Q: The target is a histone deacetylase from Actinomycetes: MTVERVWYAAYGSNLFEKRFTYYRAGGNPPGTPRLYGGFRDPTPPARNCPLSLPGCVYFAGQSPVWSGGVAFYAHRPPPGWPVGAAARGYLLTVGQFSDLMAQEMHRQPGHGPVFDPEEVVRRGSLHLGDGHYETLWHVDDVDGIPVLTFTAPDSPLTVDLTKPSARYLSMLAGGLGESHGWPPDRILHYLSDLPGVRDFWDPEELRTVVDGRSLTGQSPDRPQPSNGPSR

The starting nanobody, numbered sequentially along its chain, is: QVQLVESGGGLVQPGGSLRLSCVDSRSIGVIIIRNWYRQAPGKERELVAALISGYEPEYADSVKGRFTISRDNAKNTVYLQMRDLKPEDTAVYYCNLRDPLDPEPGPWGQGTQVTVSS

Structure prediction before any mutation:
Amino acid sequence: MTVERVWYAAYGSNLFEKRFTYYRAGGNPPGTPRLYGGFRDPTPPARNCPLSLPGCVYFAGQSPVWSGGVAFYAHRPPPGWPVGAAARGYLLTVGQFSDLMAQEMHRQPGHGPVFDPEEVVRRGSLHLGDGHYETLWHVDDVDGIPVLTFTAPDSPLTVDLTKPSARYLSMLAGGLGESHGWPPDRILHYLSDLPGVRDFWDPEELRTVVDGRSLTGQSPDRPQPSNGPSR
Amino acid sequence: QVQLVESGGGLVQPGGSLRLSCVDSRSIGVIIIRNWYRQAPGKERELVAALISGYEPEYADSVKGRFTISRDNAKNTVYLQMRDLKPEDTAVYYCNLRDPLDPEPGPWGQGTQVTVSS
């Protein structure tokens, strides 16, 4: 049977469904000059669910949108890196997955890579180009459907780690709470150990970002965070 | 909670073969590291084989070349194919499924007894 659907494993800002929806439906996220074209088929994913990937998330590169390092996935992390990556699975068609990749590479929908999901499964990975998100990985199956993700072609051993911004980490923290139901302390433990975060972030500053992601916008007439941001 | 059912153990002569199975009836939405352990009488539980998607399987030195771990994704089943069995392989064999994001190992099942008679 031809593979027509795949799980997209999102390990970065698309952990937060509202952020993913700009890739799906199009639009201009607040605070960014970028206009997203959306998928050619903007039908919402029939399913989404939390996933645990066997590799590791790390932060590298430099994003004008996020003003800092962004997330990449190492399926075979080097020694000394943590093992385990939190992701959110979205059940997509192959065409929707291609449109997602197109937008990650700043191309229009319909101008994404053409790939065969069965080839990715057979090979374990498929190098489609030298772009930061043009190497596909088959990371496992869920309900008999391949779980795919995309990342950089670079070896993690040679990558220059960079500091992700507070705004980007806040988006990841929100997505982890939404997708995995994690309390702030577990989110903090996860993010604190990741390469790029563990190298450049002070733990107390990171706690402030994680604690503030869900509570800092509650009331403008309160001088301090409401409803237990210290938690 | 993970529901593990190990099977396929039994009595076998030295040099014989067995295939162990482990069925996980609850697996939707989690990618899991899959292990086989064994425990001989009076000894500690030891890792025998580990399977992580995208890695080569790992084996204890005492079983390399004789044991093979594999999975059937459609059936949520992990196998341990054991060949050239020896008396020192006699043990209760347990499968163990780990979420790499959970620092605690999951609960253990009843296991399946493998006995290699002299």
């Amino acid at each position: 049977m031809t593979v027509e659907r795949v799980w997209y494993a999102a390990y970065g800002s698309n952990l937060f469904e509202k952020r993913f929806t700009y890739y799906r439906a199009g639009g201009n996220p607040p605070g960014t000059p970028r206009l997203y074209g959306g998928f050619r088929d903007p039908t919402p994913p029939a399913r989404n669910c939390p996933l645990s990937l066997p590799g590791c998330v790390y932060f590298a590169g430099q994003s004008p949108v996020w003003s800092g390092g962004v997330a990449f996935y190492a399926h075979r992390p080097p020694p000394g890196w943590p093992v385990g990556a939190a992701a959110r699975g979205y059940l997509l068609t192959v065409g929707q997955f291609s449109d997602l990749m197109a937008q990650e590479m700043h191309r229009q929908p319909g101008h994404g890579p053409v790939f065969d999901p069965e080839e990715v499964v057979r090979r374990g990975s498929l190098h489609l180009g030298d772009g930061h998100y043009e190497t596909l990985w088959h990371v496992d199956d869920v309900d008999g459907i391949p779980v795919l993700t995309f990342t950089a072609p670079d070896s993690p051993l040679t990558v220059d780690l960079t500091k992700p911004s507070a705004r980007y980490l806040s988006m990841l923290a929100g997505g982890l709470g939404e997708s995995h139901g994690w309390p702030p302390d577990r989110i903090l433990h996860y993010l604190s150990d990741l390469p790029g975060v563990r190298d450049f972030w002070d733990p107390e500053e990171l706690r402030t970002v994680v604690d503030g992601r869900s509570l800092t916008g509650q009331s403008p007439d309160r001088p301090q965070p409401s409803n237990g941001p210290s938690r | 909670q993970v529901q593990l059912v190990e099977s396929g153990g039994g009595l076998v002569q030295p040099g014989g073969s067995l295939r162990l199975s482990c069925v996980d009836s609850r697996s939707i939405g989690v990618i899991i590291i899959r292990n086989w352990y064994r425990q001989a009488p009076g000894k500690e539980r030891e890792l025998v084989a580990a399977l992580i998607s995208g890695y080569e399987p790992e084996y204890a030195d005492s079983v390399k070349g004789r044991f093979t771990i594999s999975r059937d994704n459609a059936k949520n089943t992990v196998y341990l194919q054991m060949r050239d069995l020896k008396p020192e392989d006699t043990a209760v064999y347990y499968c163990n499924l780990r979420d790499p994001l959970d620092p605690e190992p999951g609960p253990w099942g009843q296991g399946t007894q493998v006995t290699v008679s002299s």

A: All structures and binding effects here are computed, not measured.

Q: In the first trial, do the binder substitutions I31->Q and P100->H leave binding unchanged?

A: No, predicted binding goes down. Originally, I31 in CDR1 rests against target S52 and D140, and P100 in CDR3 against target S52 and G84. The variant cannot be placed reliably, and neither substitution can be blamed alone.

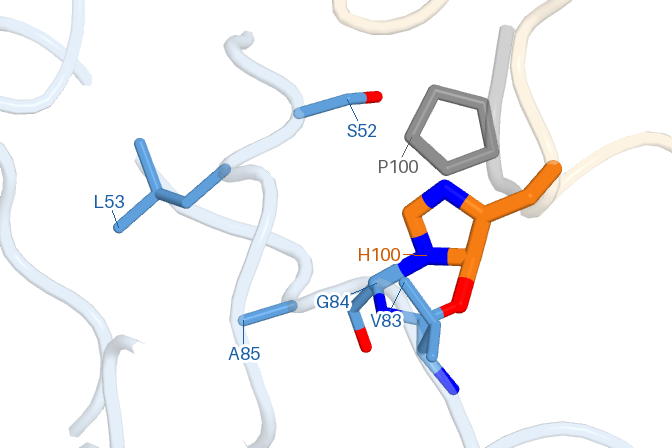
P100->H near target S52 and G84, with the old side chain gray, the new one orange and target residues blue. Throughout, dashed lines are the polar contacts of just the one model drawn; the discussion ignores those that don't recur across predictions.

Q: Is the L101->G variant worse at binding than the starting design?

A: Yes, it is predicted to be worse. This CDR3 leucine nestles among target S52, G84, A85, A86, W182 and Y190, while its backbone hydrogen-bonds to target R186. Glycine yields no dependable pose, plausibly because it leaves that largely nonpolar patch uncovered.

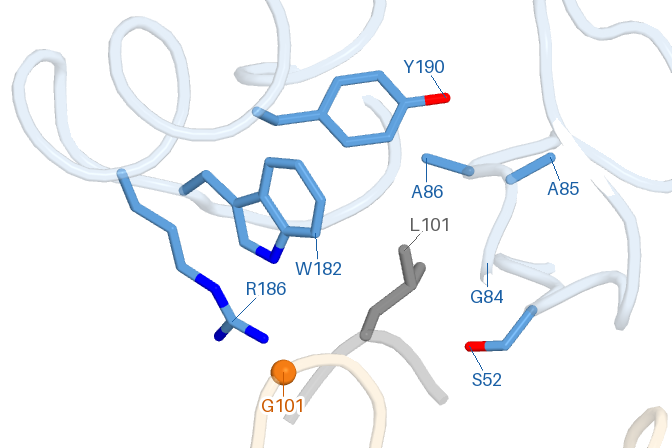
L101->G, overlaid on the earlier pose, near target W182, R186 and Y190.

Q: Can G29->L be regarded as beneficial?

A: No, it is predicted to be inconsequential. In CDR1, glycine and leucine both only graze target P50, L51 and V142, so the added bulk apparently finds little to grip.

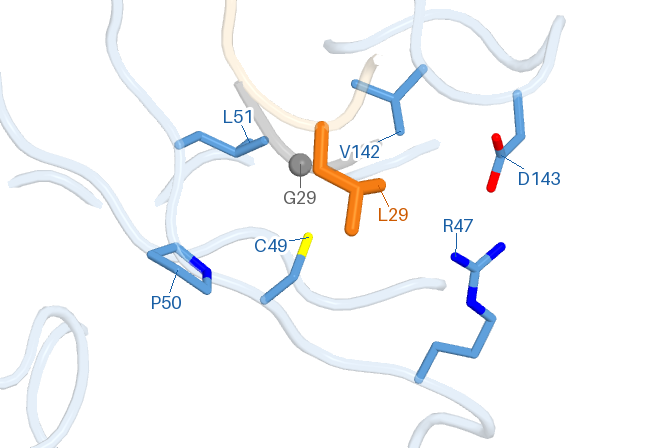
G29->L near target P50, L51 and V142.

Q: Briefly: G29->F with L101->A, and binding?

A: The pair impairs predicted binding, and no reliable pose emerges. Alanine is probably too short to replace leucine against target W182 and Y190, though the phenylalanine may contribute.

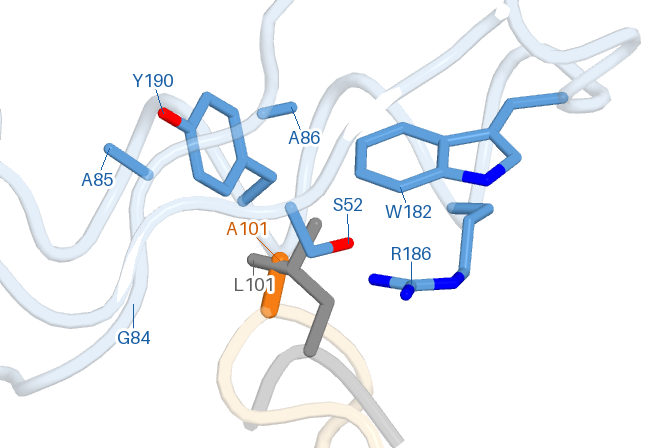
L101->A near target A85, W182 and Y190.

Q: Were the binder to carry I31->K, how would it fare?

A: It is expected to be on par with the start. Lysine gives up the packing on target S52 and only brushes target D140, forming no salt bridge. Neighbors may compensate: binder V30 now meets target D140, and binder I32 meets target L53 and P54.

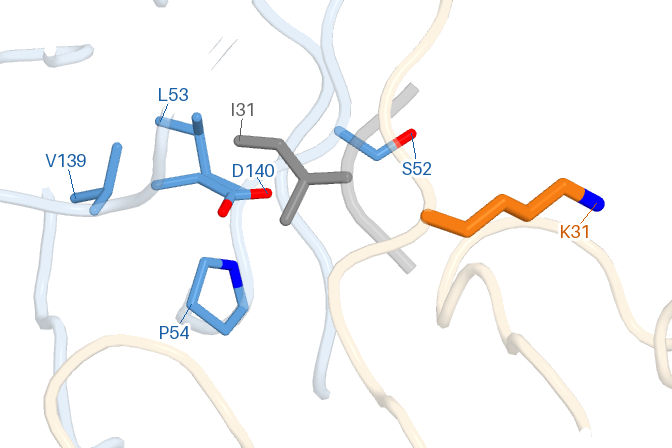
I31->K near target S52 and D140.

Q: What happens to binding with I28->L and L101->P?

A: Predicted binding deteriorates, so the starting design remains the current lead. I28 in CDR1 only skims target R47 and D143. Proline may distort CDR3 and sacrifice the contacts of L101, but there is no trustworthy pose to confirm that.

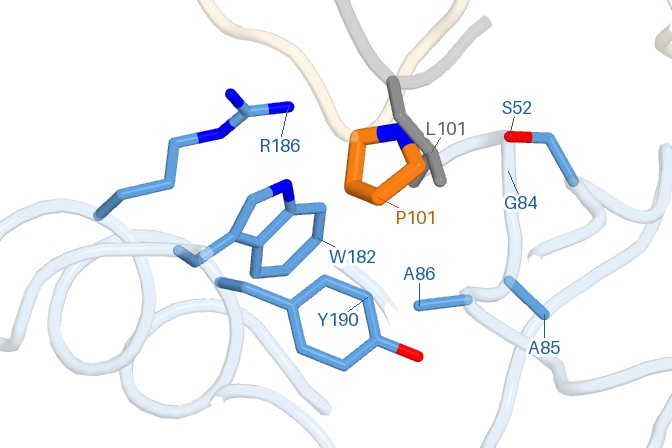
L101->P near target W182, R186 and Y190.

Q: Does G54->R leave binding unchanged?

A: No, predicted binding goes up, and this becomes the current lead. The CDR2 glycine's backbone hydrogen bond to target R76 disappears, as does that from binder S53 to target H75. Arginine instead lies against target H138, suggesting that reaching this ring outweighs both losses.

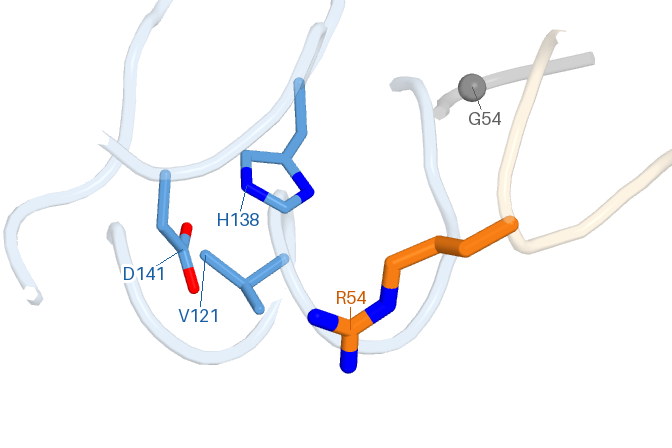
G54->R near target V121 and H138, with the old binder overlaid on the new pose.

Q: Is the variant with I28->F and R54->K worse than the current lead?

A: No, it is predicted to be better, and both substitutions are carried forward. Lysine keeps the contact with target H138, while phenylalanine touches target D143 less than isoleucine does. Elsewhere, binder I31 gains packing on target V142, and binder Y55 a hydrogen bond to target H138. The benefit may be indirect, and neither substitution can claim it alone.

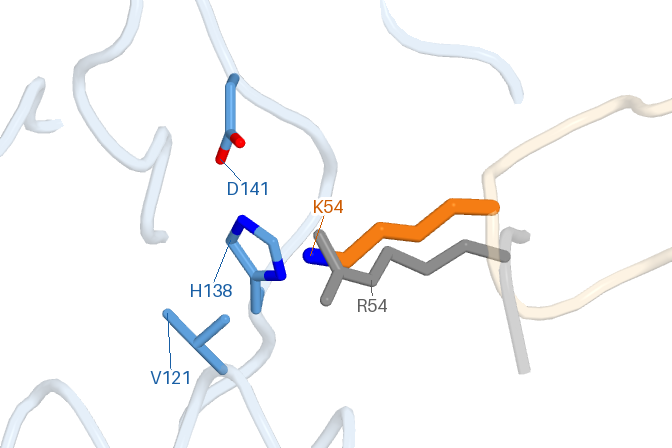
R54->K near target H138 and D141.

Q: Can I52->F be regarded as beneficial?

A: No, its computed effect is negligible. This CDR2 position loses its hold on target P54, and binder E56 leaves target R76, so those contacts seem dispensable here.

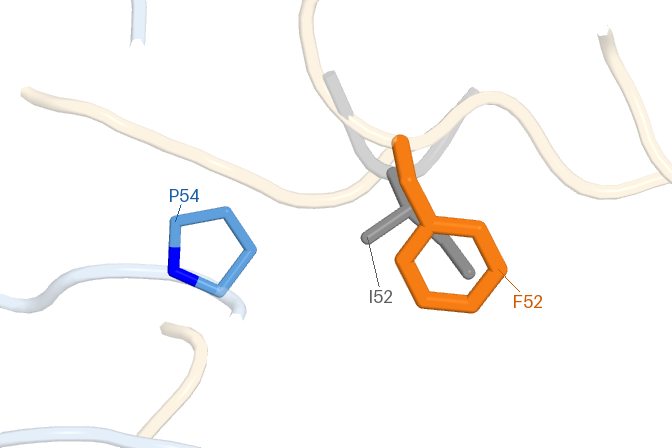
I52->F near target P54.

Q: Briefly: Y55->N and binding?

A: No effect is predicted. The CDR2 tyrosine lies against target G124 and H138, hydrogen-bonding to H138 and the target V121 backbone, whereas asparagine scarcely reaches V121. A new salt bridge from binder K54 to target D141 and a hydrogen bond from binder E56 to target H75 may offset the loss.

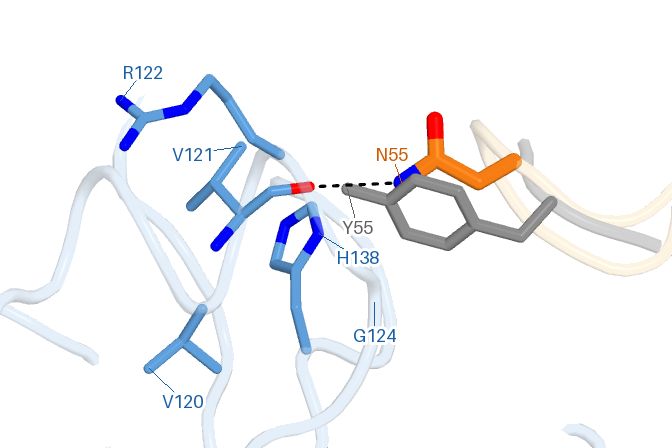
Y55->N near target V121, G124 and H138.

Q: Were the binder to carry I52->L, how would it fare?

A: It is expected to match the current lead, which stays in place. Leucine trades the packing on target P54 for glancing contact with target P54 and V83, again suggesting a tolerant position.

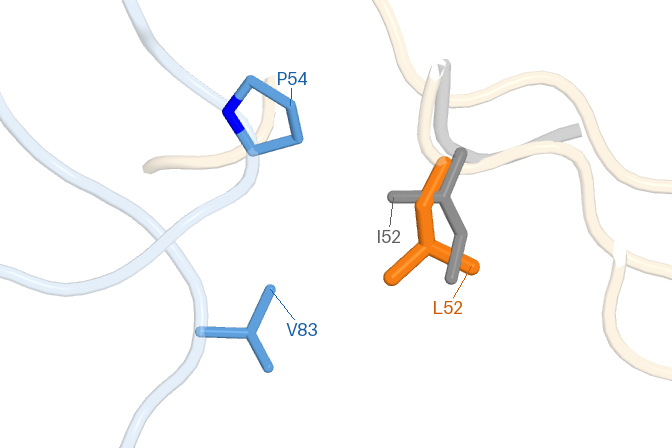
I52->L near target P54 and V83.

Q: What happens to binding with K54->R and R98->Y?

A: Modelled binding deteriorates. Arginine keeps the packing on target H138 and adds a hydrogen bond to it, while tyrosine in CDR3 loses a faint contact with target V83. The pose shifts: binder P100 slides from target S52 and L53 to V83 and G84, and binder I31 leaves target V142. That displacement may cost more than the new bond provides.

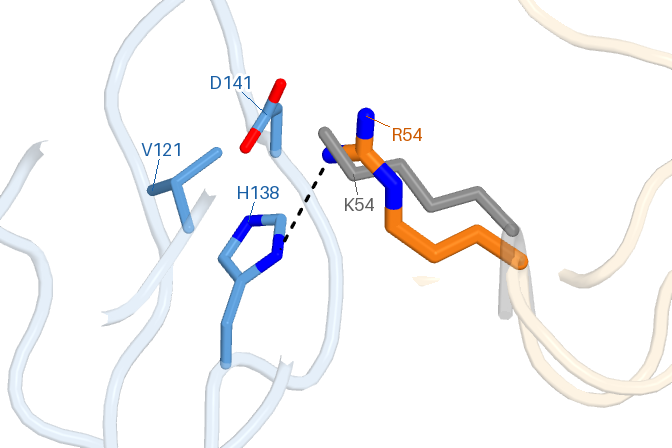
K54->R near target V121, H138 and D141.

Q: Do D99->Q and P100->M leave binding unchanged?

A: No, predicted binding goes down sharply. In CDR3, glutamine loses the aspartate's hydrogen bond to target S52. Methionine bonds to S52 through its backbone and reaches target V83 and G84, but abandons target L53, and binder I31 again leaves target V142. Losing the aspartate's bond or proline's rigidity could be responsible, though the contacts alone do not explain so large a drop.

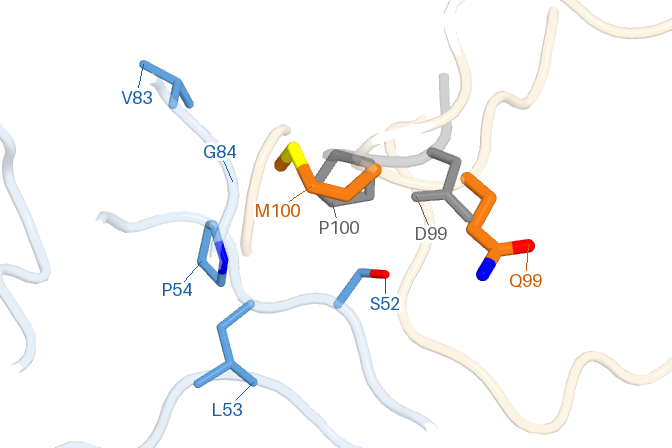
P100->M and D99->Q near target S52, L53 and P54.

Q: Is the variant with I32->Y and K54->R worse than the current lead?

A: No, it is predicted to be better and becomes the current lead. Arginine retains the packing on target H138 and adds hydrogen bonds to H138 and the target V121 backbone. Position 32 in CDR1 makes no lasting target contact either way, yet binder F28 now settles against target W7, R47 and C49, while binder I31 and P100 lose target V147 and S52, respectively. Tyrosine may reshape the loop. Since K54->R also appears in a losing pair, its value cannot be separated from its partner's.

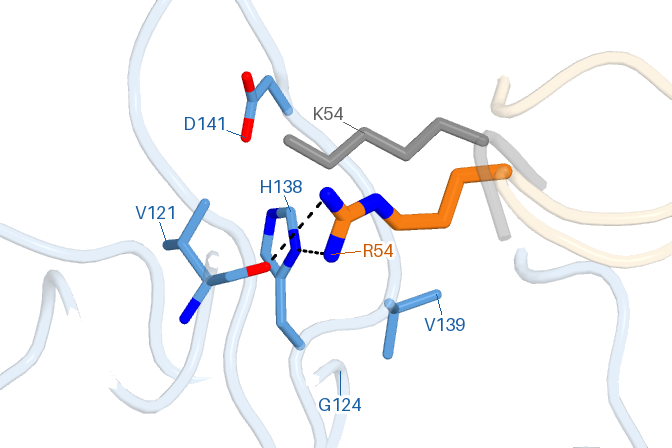
K54->R near target V121, G124 and H138.

Q: Can I52->F be regarded as beneficial on this background?

A: No, it is again predicted to be inconsequential. A light touch on target P54 gives way to one on target V83, and a salt bridge gained between binder E56 and target R76 brings no evident advantage.

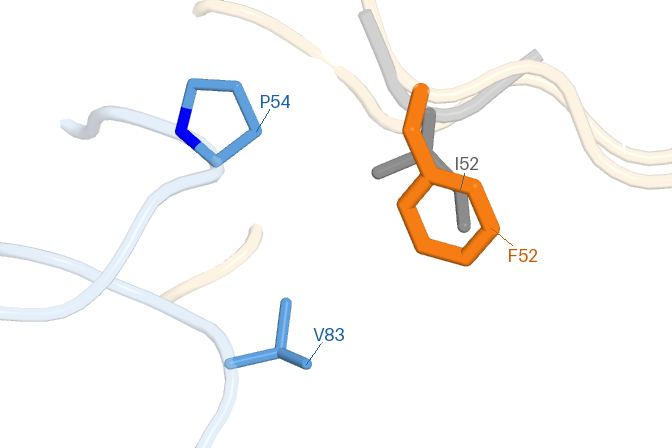
I52->F near target P54 and V83.

Q: Briefly: I31->T with R54->Y, and binding?

A: The pair impairs computed binding. Threonine keeps the backbone pairing with target S52 and adds a hydrogen bond there, but loses the packing on target P54 and V139. Tyrosine preserves the bonds to target V121 and H138 and adds contacts with target R76 and G124. Binder R34 also gains a salt bridge to target D140, and binder N73 a hydrogen bond to target D141. Extra polar contacts may not repay lost nonpolar packing, although either substitution could be at fault.

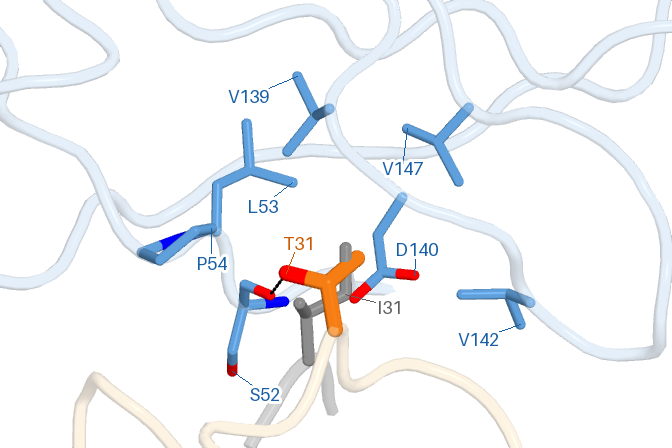
I31->T near target S52, P54 and V139.

Q: Were the binder to carry G29->L and L101->I, how would it fare?

A: It is expected to fare worse. In the current lead, G29 pairs backbone to backbone with target S52. With leucine, that bond is gone and binder F28 leaves target W7, R47 and C49, perhaps because the loop now relies on glycine's flexibility. Isoleucine at 101 keeps most contacts but misses target Y190, so both substitutions may contribute.

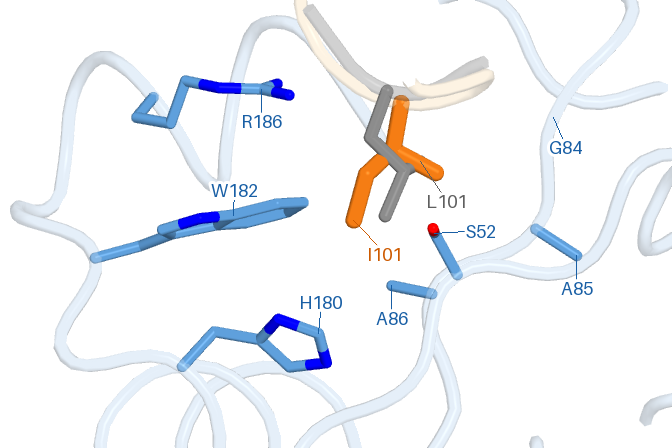
L101->I near target A85, W182 and R186.

Q: Which design is best overall?

A: The one carrying I28->F, I32->Y and G54->R is predicted to bind far better than the start, with moderate confidence in its modelled interface: QVQLVESGGGLVQPGGSLRLSCVDSRSFGVIYIRNWYRQAPGKERELVAALISRYEPEYADSVKGRFTISRDNAKNTVYLQMRDLKPEDTAVYYCNLRDPLDPEPGPWGQGTQVTVSS

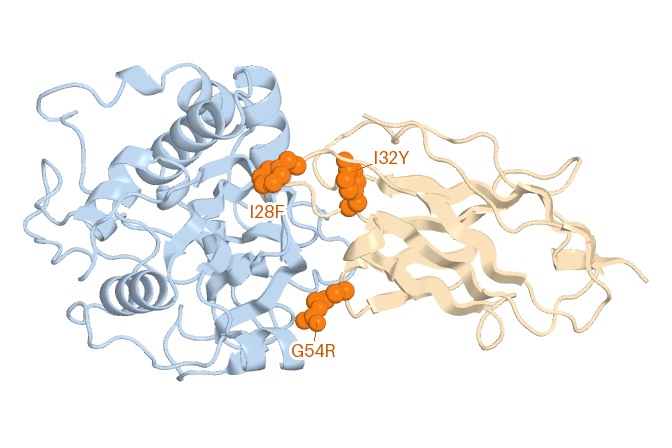
The final complex, with the target pale blue, the binder pale orange and side chains that differ from the start as orange spheres.

Q: What does this target want from a binder?

A: In CDR3, the predictions favor leucine at 101, filling the nonpolar patch around target A85, A86, W182 and Y190. Beside it, they favor aspartate at 99 to hydrogen-bond with target S52, and proline at 100 against target L53 and P54.

In CDR1, they favor an aromatic ring at 28 against target W7, R47 and C49, a fit that appears once Y32 and R54 arrive together. Binder G29 and I31 pair their backbones with target S52, and the isoleucine also covers target P54 and V139.

In CDR2, they favor a long, basic side chain at 54 reaching target H138, while 52 and 55 tolerate the replacements tried. Salt bridges from binder E56 to target R76 and from framework R71 to target D140 are present, but no trial substitutes those residues.

The predictions argue against shrinking or reshaping L101, and especially against replacing D99 and P100 together, though most of that evidence comes from paired substitutions. Added hydrogen bonds are no assurance of better predicted binding when existing packing is lost.